# Editing a minibinder against a NUDIX hydrolase

Target, a NUDIX family hydrolase from Lachnospiraceae (possibly a single domain): MLIAERIRGRRKTMSEQIKRVNRELKFKGTIIDFYQDTMEINGDHTVVWDFIKHKGAAAVVPVTEDGKILMVRQYRNALERYTLEIPAGALDEEGEPGFKCAARELEEETGYKSEELEWLITLRTTVAFCNEKIEVYVAKNLIPSNSI

Starting binder, 94 residues: NNKKIRITLVATISKVGGRFEVTIFGLSVESDDDDDDDEVDDAAAFLFRIVAALKLRRRNEDLKDPEEYVFVYEDDDNPLDDLVDLLLDLIDSR

This is the structural model for those sequences.
Amino acid sequence: MLIAERIRGRRKTMSEQIKRVNRELKFKGTIIDFYQDTMEINGDHTVVWDFIKHKGAAAVVPVTEDGKILMVRQYRNALERYTLEIPAGALDEEGEPGFKCAARELEEETGYKSEELEWLITLRTTVAFCNEKIEVYVAKNLIPSNSI
Amino acid sequence: NNKKIRITLVATISKVGGRFEVTIFGLSVESDDDDDDDEVDDAAAFLFRIVAALKLRRRNEDLKDPEEYVFVYEDDDNPLDDLVDLLLDLIDSR
């Protein structure tokens, strides 16, 4: 059973004036860059916020002709276990088109390809400290890849 | 087998550059079955993010005001299968 409820009366009625006055790179990782941002709050004081810069990602729902979804078993080191997920991965470079990333990750992770990718929705998943954006596509008419 | 699972998600929806964008602020999973809950719970929670986002898109085709929603999913049979079916329905009816 799926229930959705709009939250009324929980809206914030005050706005803060928040300005980033500095952003300092602290560590350049393989897929993320770690920064510390100096934020000025209401012209009153400053605080330091951690920020993780991410290139972005794409994910794909691969639909089979018999109405099933291909999923992959993915080791997630942050959880120290395997998960069941739809194919997904980070963009190779900032600005890579999401459909290109989705097609690549689908083929690499499942051995299938598709010429029928369609955007479904975009997700922001880690907004407290990361700018990750995930574009989600559906892929239909899956064809085995001839990768040698 | 009466596995009871409850998935709660807090999200808003907006339109950025002509595309719907869903911001997820929180996700929690509660289950009363310990035997295989990690892998099935992970899969269900992952799919529920997409299902909830697509339901928000459908509800808000004409709306531009970002509003906060709480989504609750409960199931006591086959939560992963049910979420897959719901996702496929949302994809086909888009």

The site consists mostly of target strands. Binder strand 2 pairs with the target backbone at T122 and R124, and strand 3 pairs along target M1 to I7. Binder helices 1 and 2 cover hydrophobic target residues, including I69, L84, I86 and I121, with salt bridges nearby.

All structures and binding effects here come from computation, not laboratory measurement. Each design edits the reference, the best design so far, and is compared with it. Residues belong to the binder unless marked as the target's.

## Design 1

Together, F20S, V22H and A43W are predicted to compromise affinity severely. No reliable pose emerges. In the reference, F20 and V22 pair with the target backbone, V22 meets target I121, and A43 meets target L84. Histidine or tryptophan may crowd these spots.

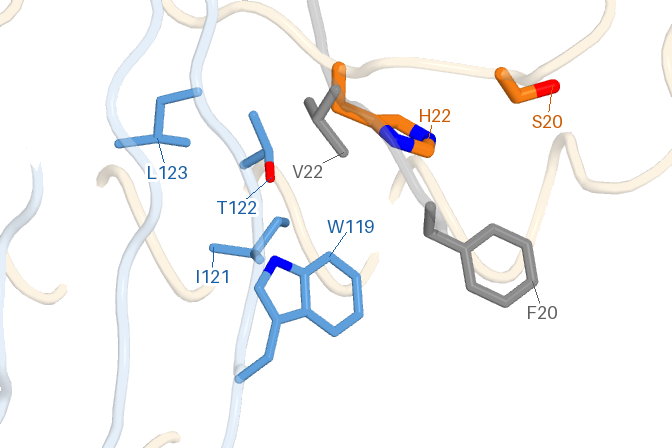
V22H and F20S near target I121 and T122, with old side chains gray, new ones orange and target residues blue. Throughout, dashed lines are the polar contacts of just the one model drawn; some don't hold up in repeat predictions, and the text doesn't count them.

## Design 2

The F20M, E21D, D42N variant is predicted to bind less strongly. M20 loses the backbone hydrogen bond to target T122. The shorter D21 keeps its salt bridge to target R124 but stops packing against it, while neutral N42 gives up the bridge to target R81.

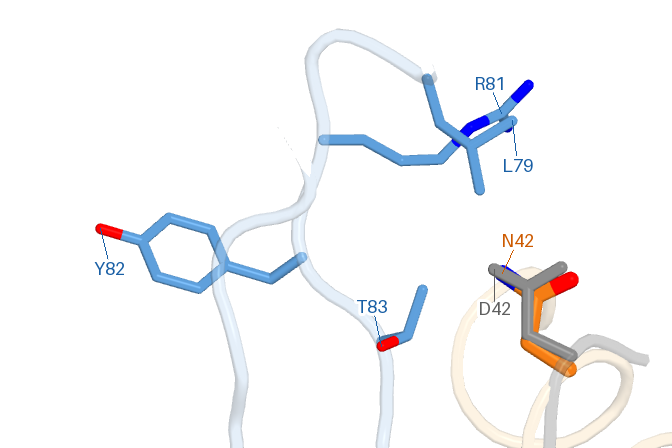
D42N with target R81, Y82 and T83.

## Design 3

In the model, E39D and A53V render the binder less sticky toward the target. D39 still bridges to target R73, and V53 still meets target I121. However, F46 leaves target E85 and L47 leaves target M71, suggesting that helix 1 settles differently.

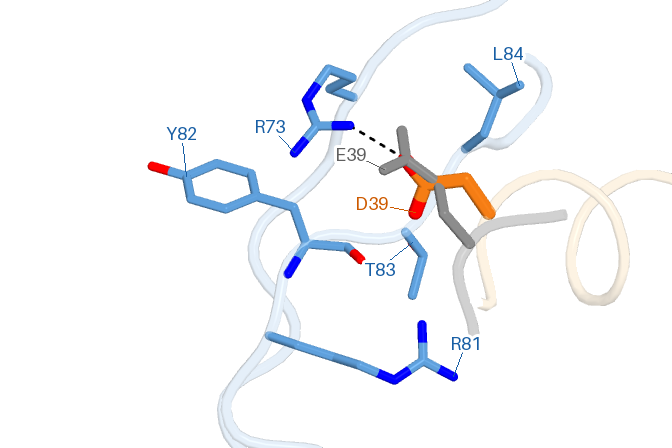
E39D with target R73 and L84.

## Design 4

D38E and E74T are expected to make the binder bind better. On helix 1, E38 adds a salt bridge to target R81, where D38 only packed; glutamate's extra carbon plausibly supplies the reach. T74 preserves the backbone bond to target M1, and threonine suits strands. Both edits enter the reference.

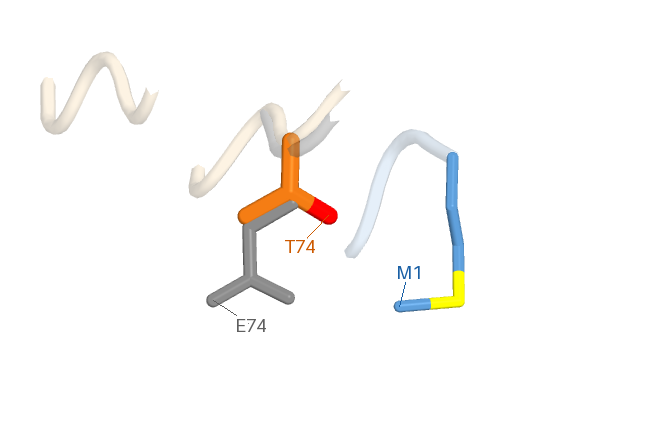
E74T beside target M1.

## Design 5

F20I, Y69Q and F71M appear detrimental to predicted binding. I20 gains packing against target I121, but strand 3 loses ground. Q69 gives up tyrosine's contact with target R6, M71 keeps target L2 but not A4, and Y73 leaves target M1.

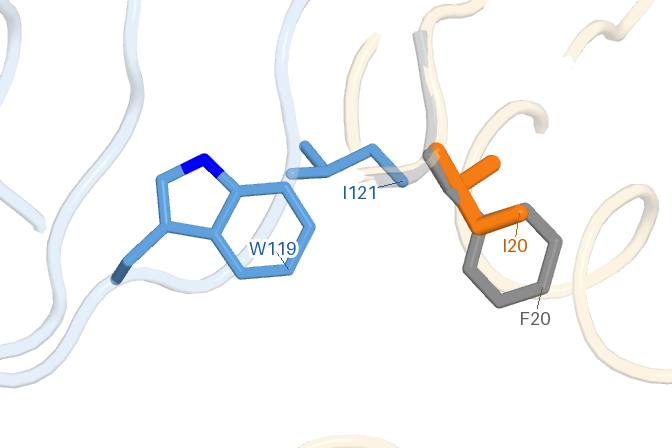
F20I with target W119 and I121.

## Design 6

The combination of K55Y, V70E and F71M boosts predicted affinity. Y55 covers target L2 and A4, where lysine reached only L2, and R59 gains a hydrogen bond to the target A4 backbone. E70 and M71 retain their predecessors' contacts. Broader coverage by the aromatic ring is a plausible, though unisolated, cause. All three edits are carried forward.

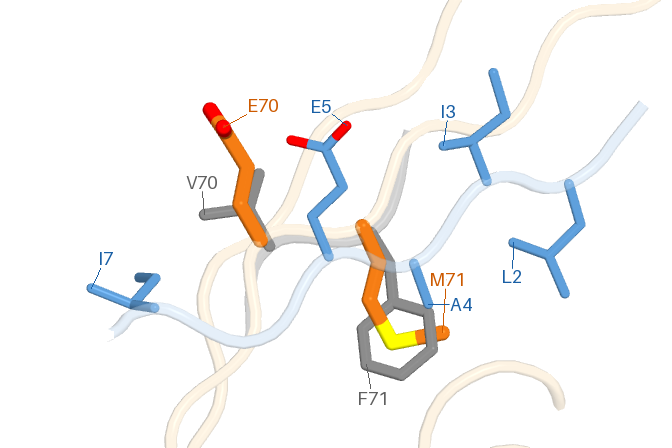
V70E and F71M along target L2 to I7.

## Design 7

The I24L, F48Q, E70M variant is predicted to bind far less strongly. L24 keeps its backbone bond to target R124, but polar Q48 trades target L2 for target I69. M70 loses both the backbone bond to target E5 and packing against target I7, suggesting a loosened strand 3.

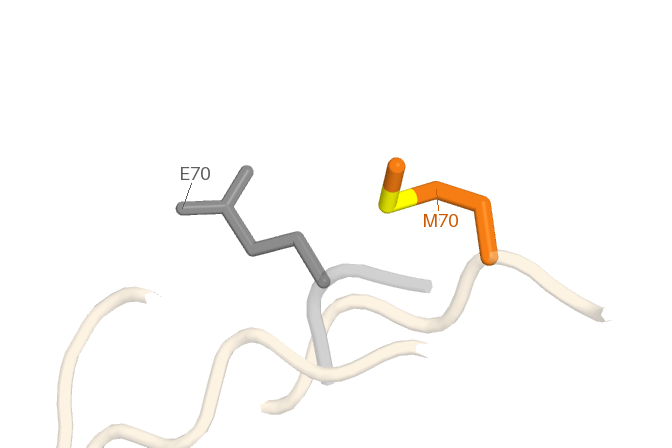
E70M, with the old binder laid onto the new pose and no target residue close enough to draw.

## Design 8

As modelled, F46Q and Y69Q leave the binder much less sticky, without a dependable pose. Both remove aromatic rings: F46 lies against target E85 and I86 in the reference, and Y69 spans target A4, E5 and R6. Their separate costs cannot be read from this pair.

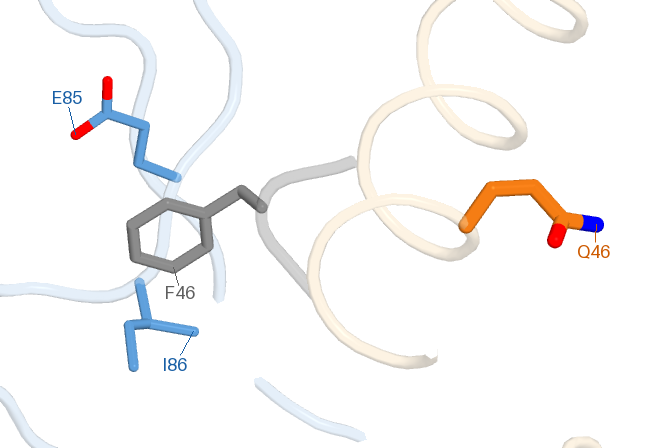
F46Q near target E85 and I86, with the variant laid onto the reference pose.

## Design 9

F46I, E68V and E70V are predicted to make binding much worse. The pose is too uncertain to explain why. The replaced glutamates pair with the target backbone at I7 and E5, but valine already served at position 70 in the starting binder, making it a less likely cause.

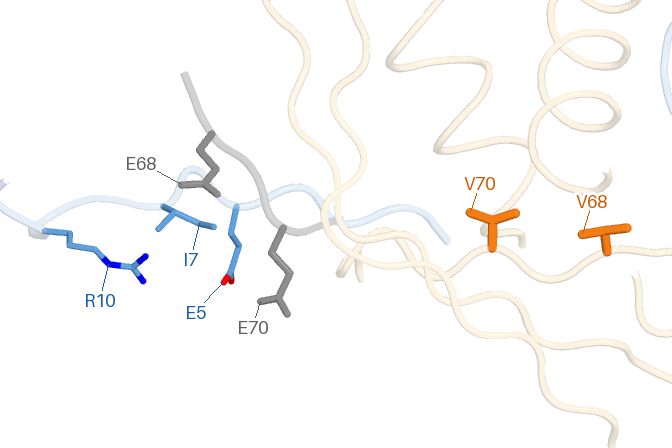
E70V and E68V near target E5, I7 and R10, with the variant laid onto the reference pose.

## Design 10

L47Y, E67M and D92E appear highly detrimental to modelled binding. Y47 adds target I86 to its contact with target M71, but salt bridges vanish from position 67 to target R6, from 92 to target K140, and from the unedited E39 to target R73. The added packing seemingly cannot compensate.

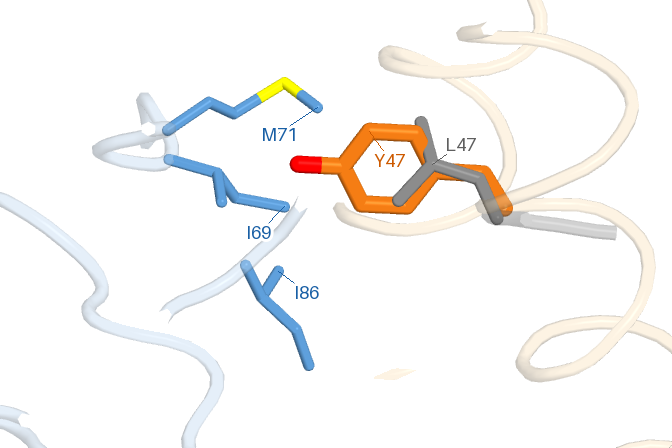
L47Y with target I69, M71 and I86.

## Design 11

R19I, F20Y and A43M sharply compromise predicted affinity. I19 still meets target W119 but cannot bridge to target E135, while Y20 keeps its backbone bond. M43 only grazes target L84, and E38 loses target R81, perhaps because methionine displaces helix 1.

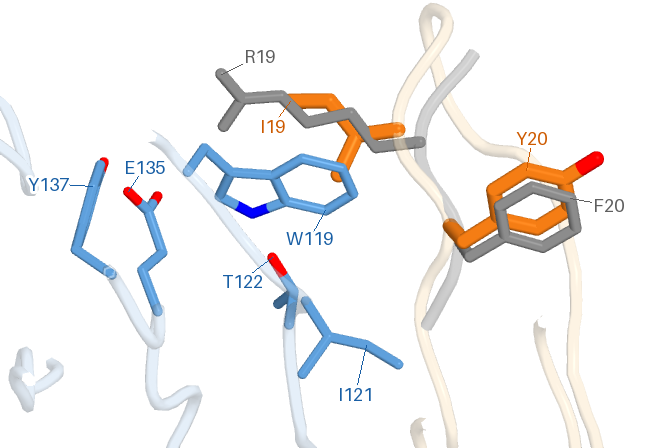
R19I and F20Y with target W119, T122 and E135.

## Design 12

The A11V, R57K variant is expected to bind about as strongly as the reference, which stays unchanged. Position 11 has no lasting target contact in either form. K57 loses target W119 but preserves packing against target I121 and the hydrogen bond to the target L120 backbone, so lysine seems an adequate substitute.

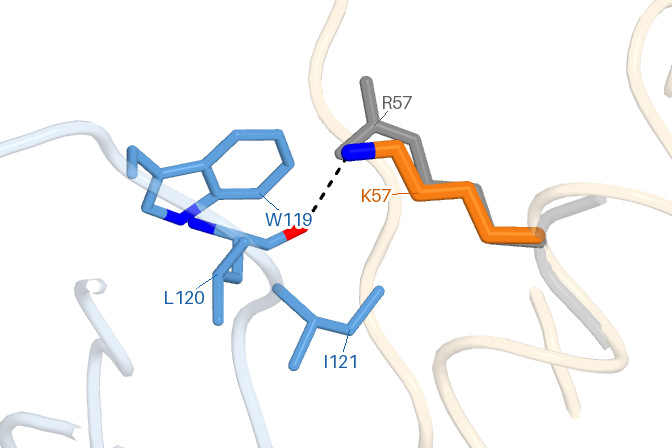
R57K with target W119, L120 and I121.

## Design 13

R19N and V22S render the binder far less sticky in the prediction. N19 loses the bridge to target E135. The small, polar S22 keeps its backbone bonds but no longer packs against target I121. Strand pairing alone therefore seems insufficient here.

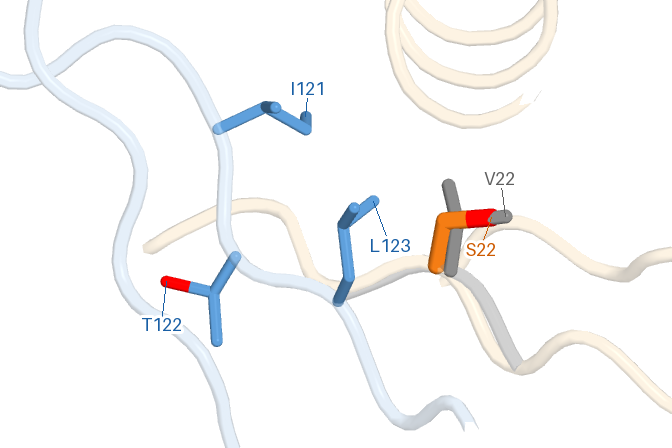
V22S with target I121, T122 and L123.

## Design 14

I24V, Y69K and L87F are expected to make the binder bind much worse, and no trustworthy pose results. In the reference, I24 pairs with target R124, Y69 covers target A4 to R6, and L87 meets target V61. Lysine might repel target R6, or phenylalanine might crowd helix 2.

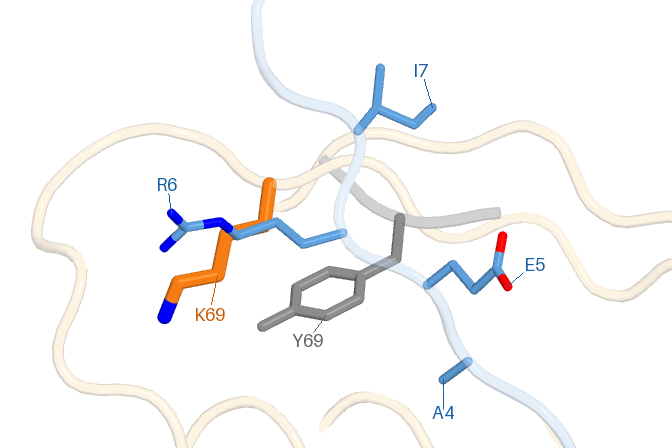
Y69K near target A4 to I7, with the variant laid onto the reference pose.

## Design 15

E21Q, D42L and F46Y appear strongly detrimental to computed binding. Q21 exchanges a salt bridge for a hydrogen bond to target R124. L42 loses target R81 and T83, while Y46 shifts from target E85 to target A59, keeping target I86. F48 and Y55 also leave target L2, suggesting a wider rearrangement.

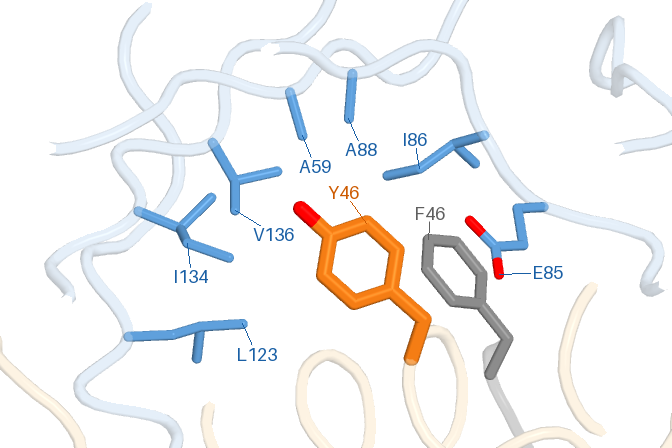
F46Y with target A59, E85 and I86.

## Design 16

E21L, T23Y and D42Q greatly compromise predicted affinity, leaving no credible pose. The edits remove the acids that bridge to target R124 and R81, and put a large ring where T23 fits against target R124 and V127. Lost charge pairing and crowding are both possible causes.

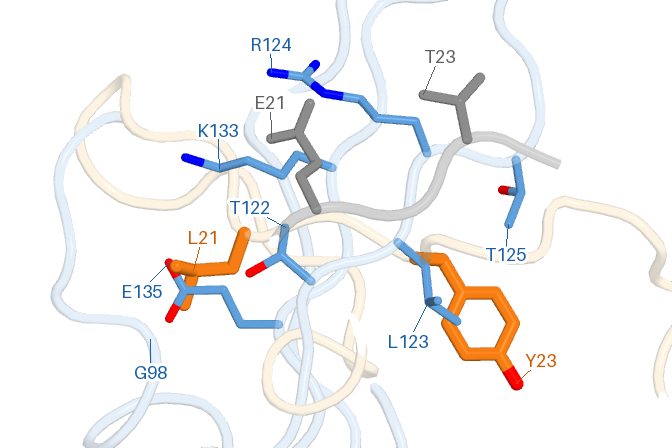
E21L and T23Y near target T122 to T125, with the variant laid onto the reference pose.

## Design 17

The D42N, F46Q, R49E variant is predicted to bind about as strongly, and is not adopted. N42 keeps target T83 but loses the bridge to target R81. Q46 packs against target E85 and hydrogen-bonds to the target I86 backbone, perhaps offsetting the lost ring. Position 49 goes from marginal contact to none that persists. This tolerance casts suspicion on the edits accompanying D42N in design 2 and F46Q in design 8.

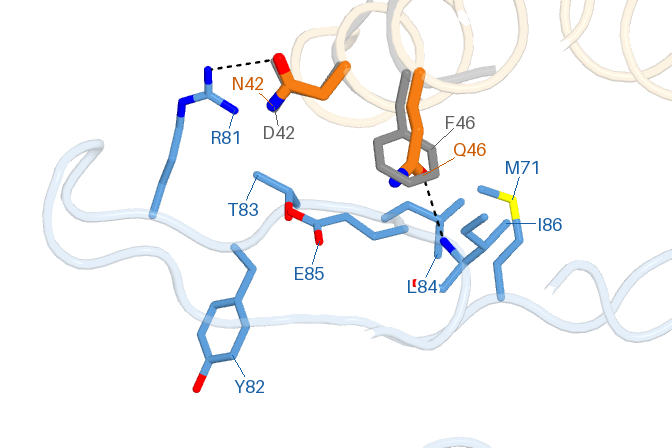
F46Q and D42N with target R81, T83, E85 and I86.

## What the target wants

Design 6 is the best overall, with a confidently modelled interface and better predicted binding than the start. It carries D38E, K55Y, V70E, F71M and E74T.

Final binder: NNKKIRITLVATISKVGGRFEVTIFGLSVESDDDDDDEEVDDAAAFLFRIVAALYLRRRNEDLKDPEEYEMVYTDDDNPLDDLVDLLLDLIDSR

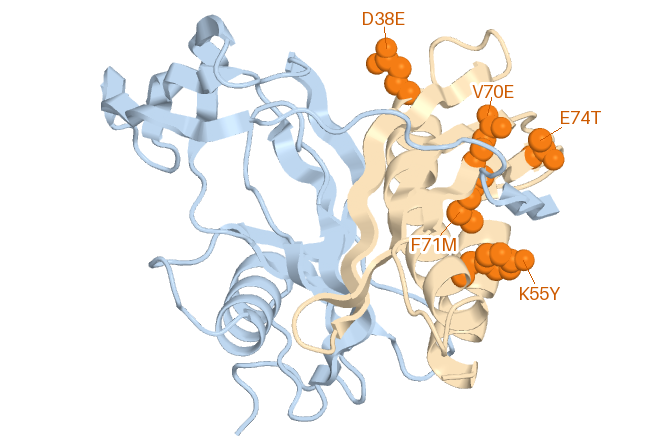
The final complex, with the target pale blue, the binder pale orange and side chains that differ from the start as orange spheres.

The predictions favor two paired strands, with binder positions 20, 22 and 24 along target T122 to R124, and 68, 70, 72 and 74 along target M1 to I7. They favor hydrophobic cover beside these strands: V22 against target I121, and aromatic rings at 48, 55 and 69 over target L2 to R6. Helix 2 adds aliphatic packing through L87, L88 and I91.

The preferred charges complement the target's: glutamates at 21, 38, 39 and 67 face its R124, R81, R73 and R6, D92 faces its K140, and R19 faces its E135. Lysine is tolerated at 57, as are N42 and Q46 alongside E49.

The predictions disfavor designs that enlarge A43, make V22 polar, replace Y69, or neutralize R19 or E21. Because these edits always come in groups, each warning is an inference about the position rather than an isolated effect.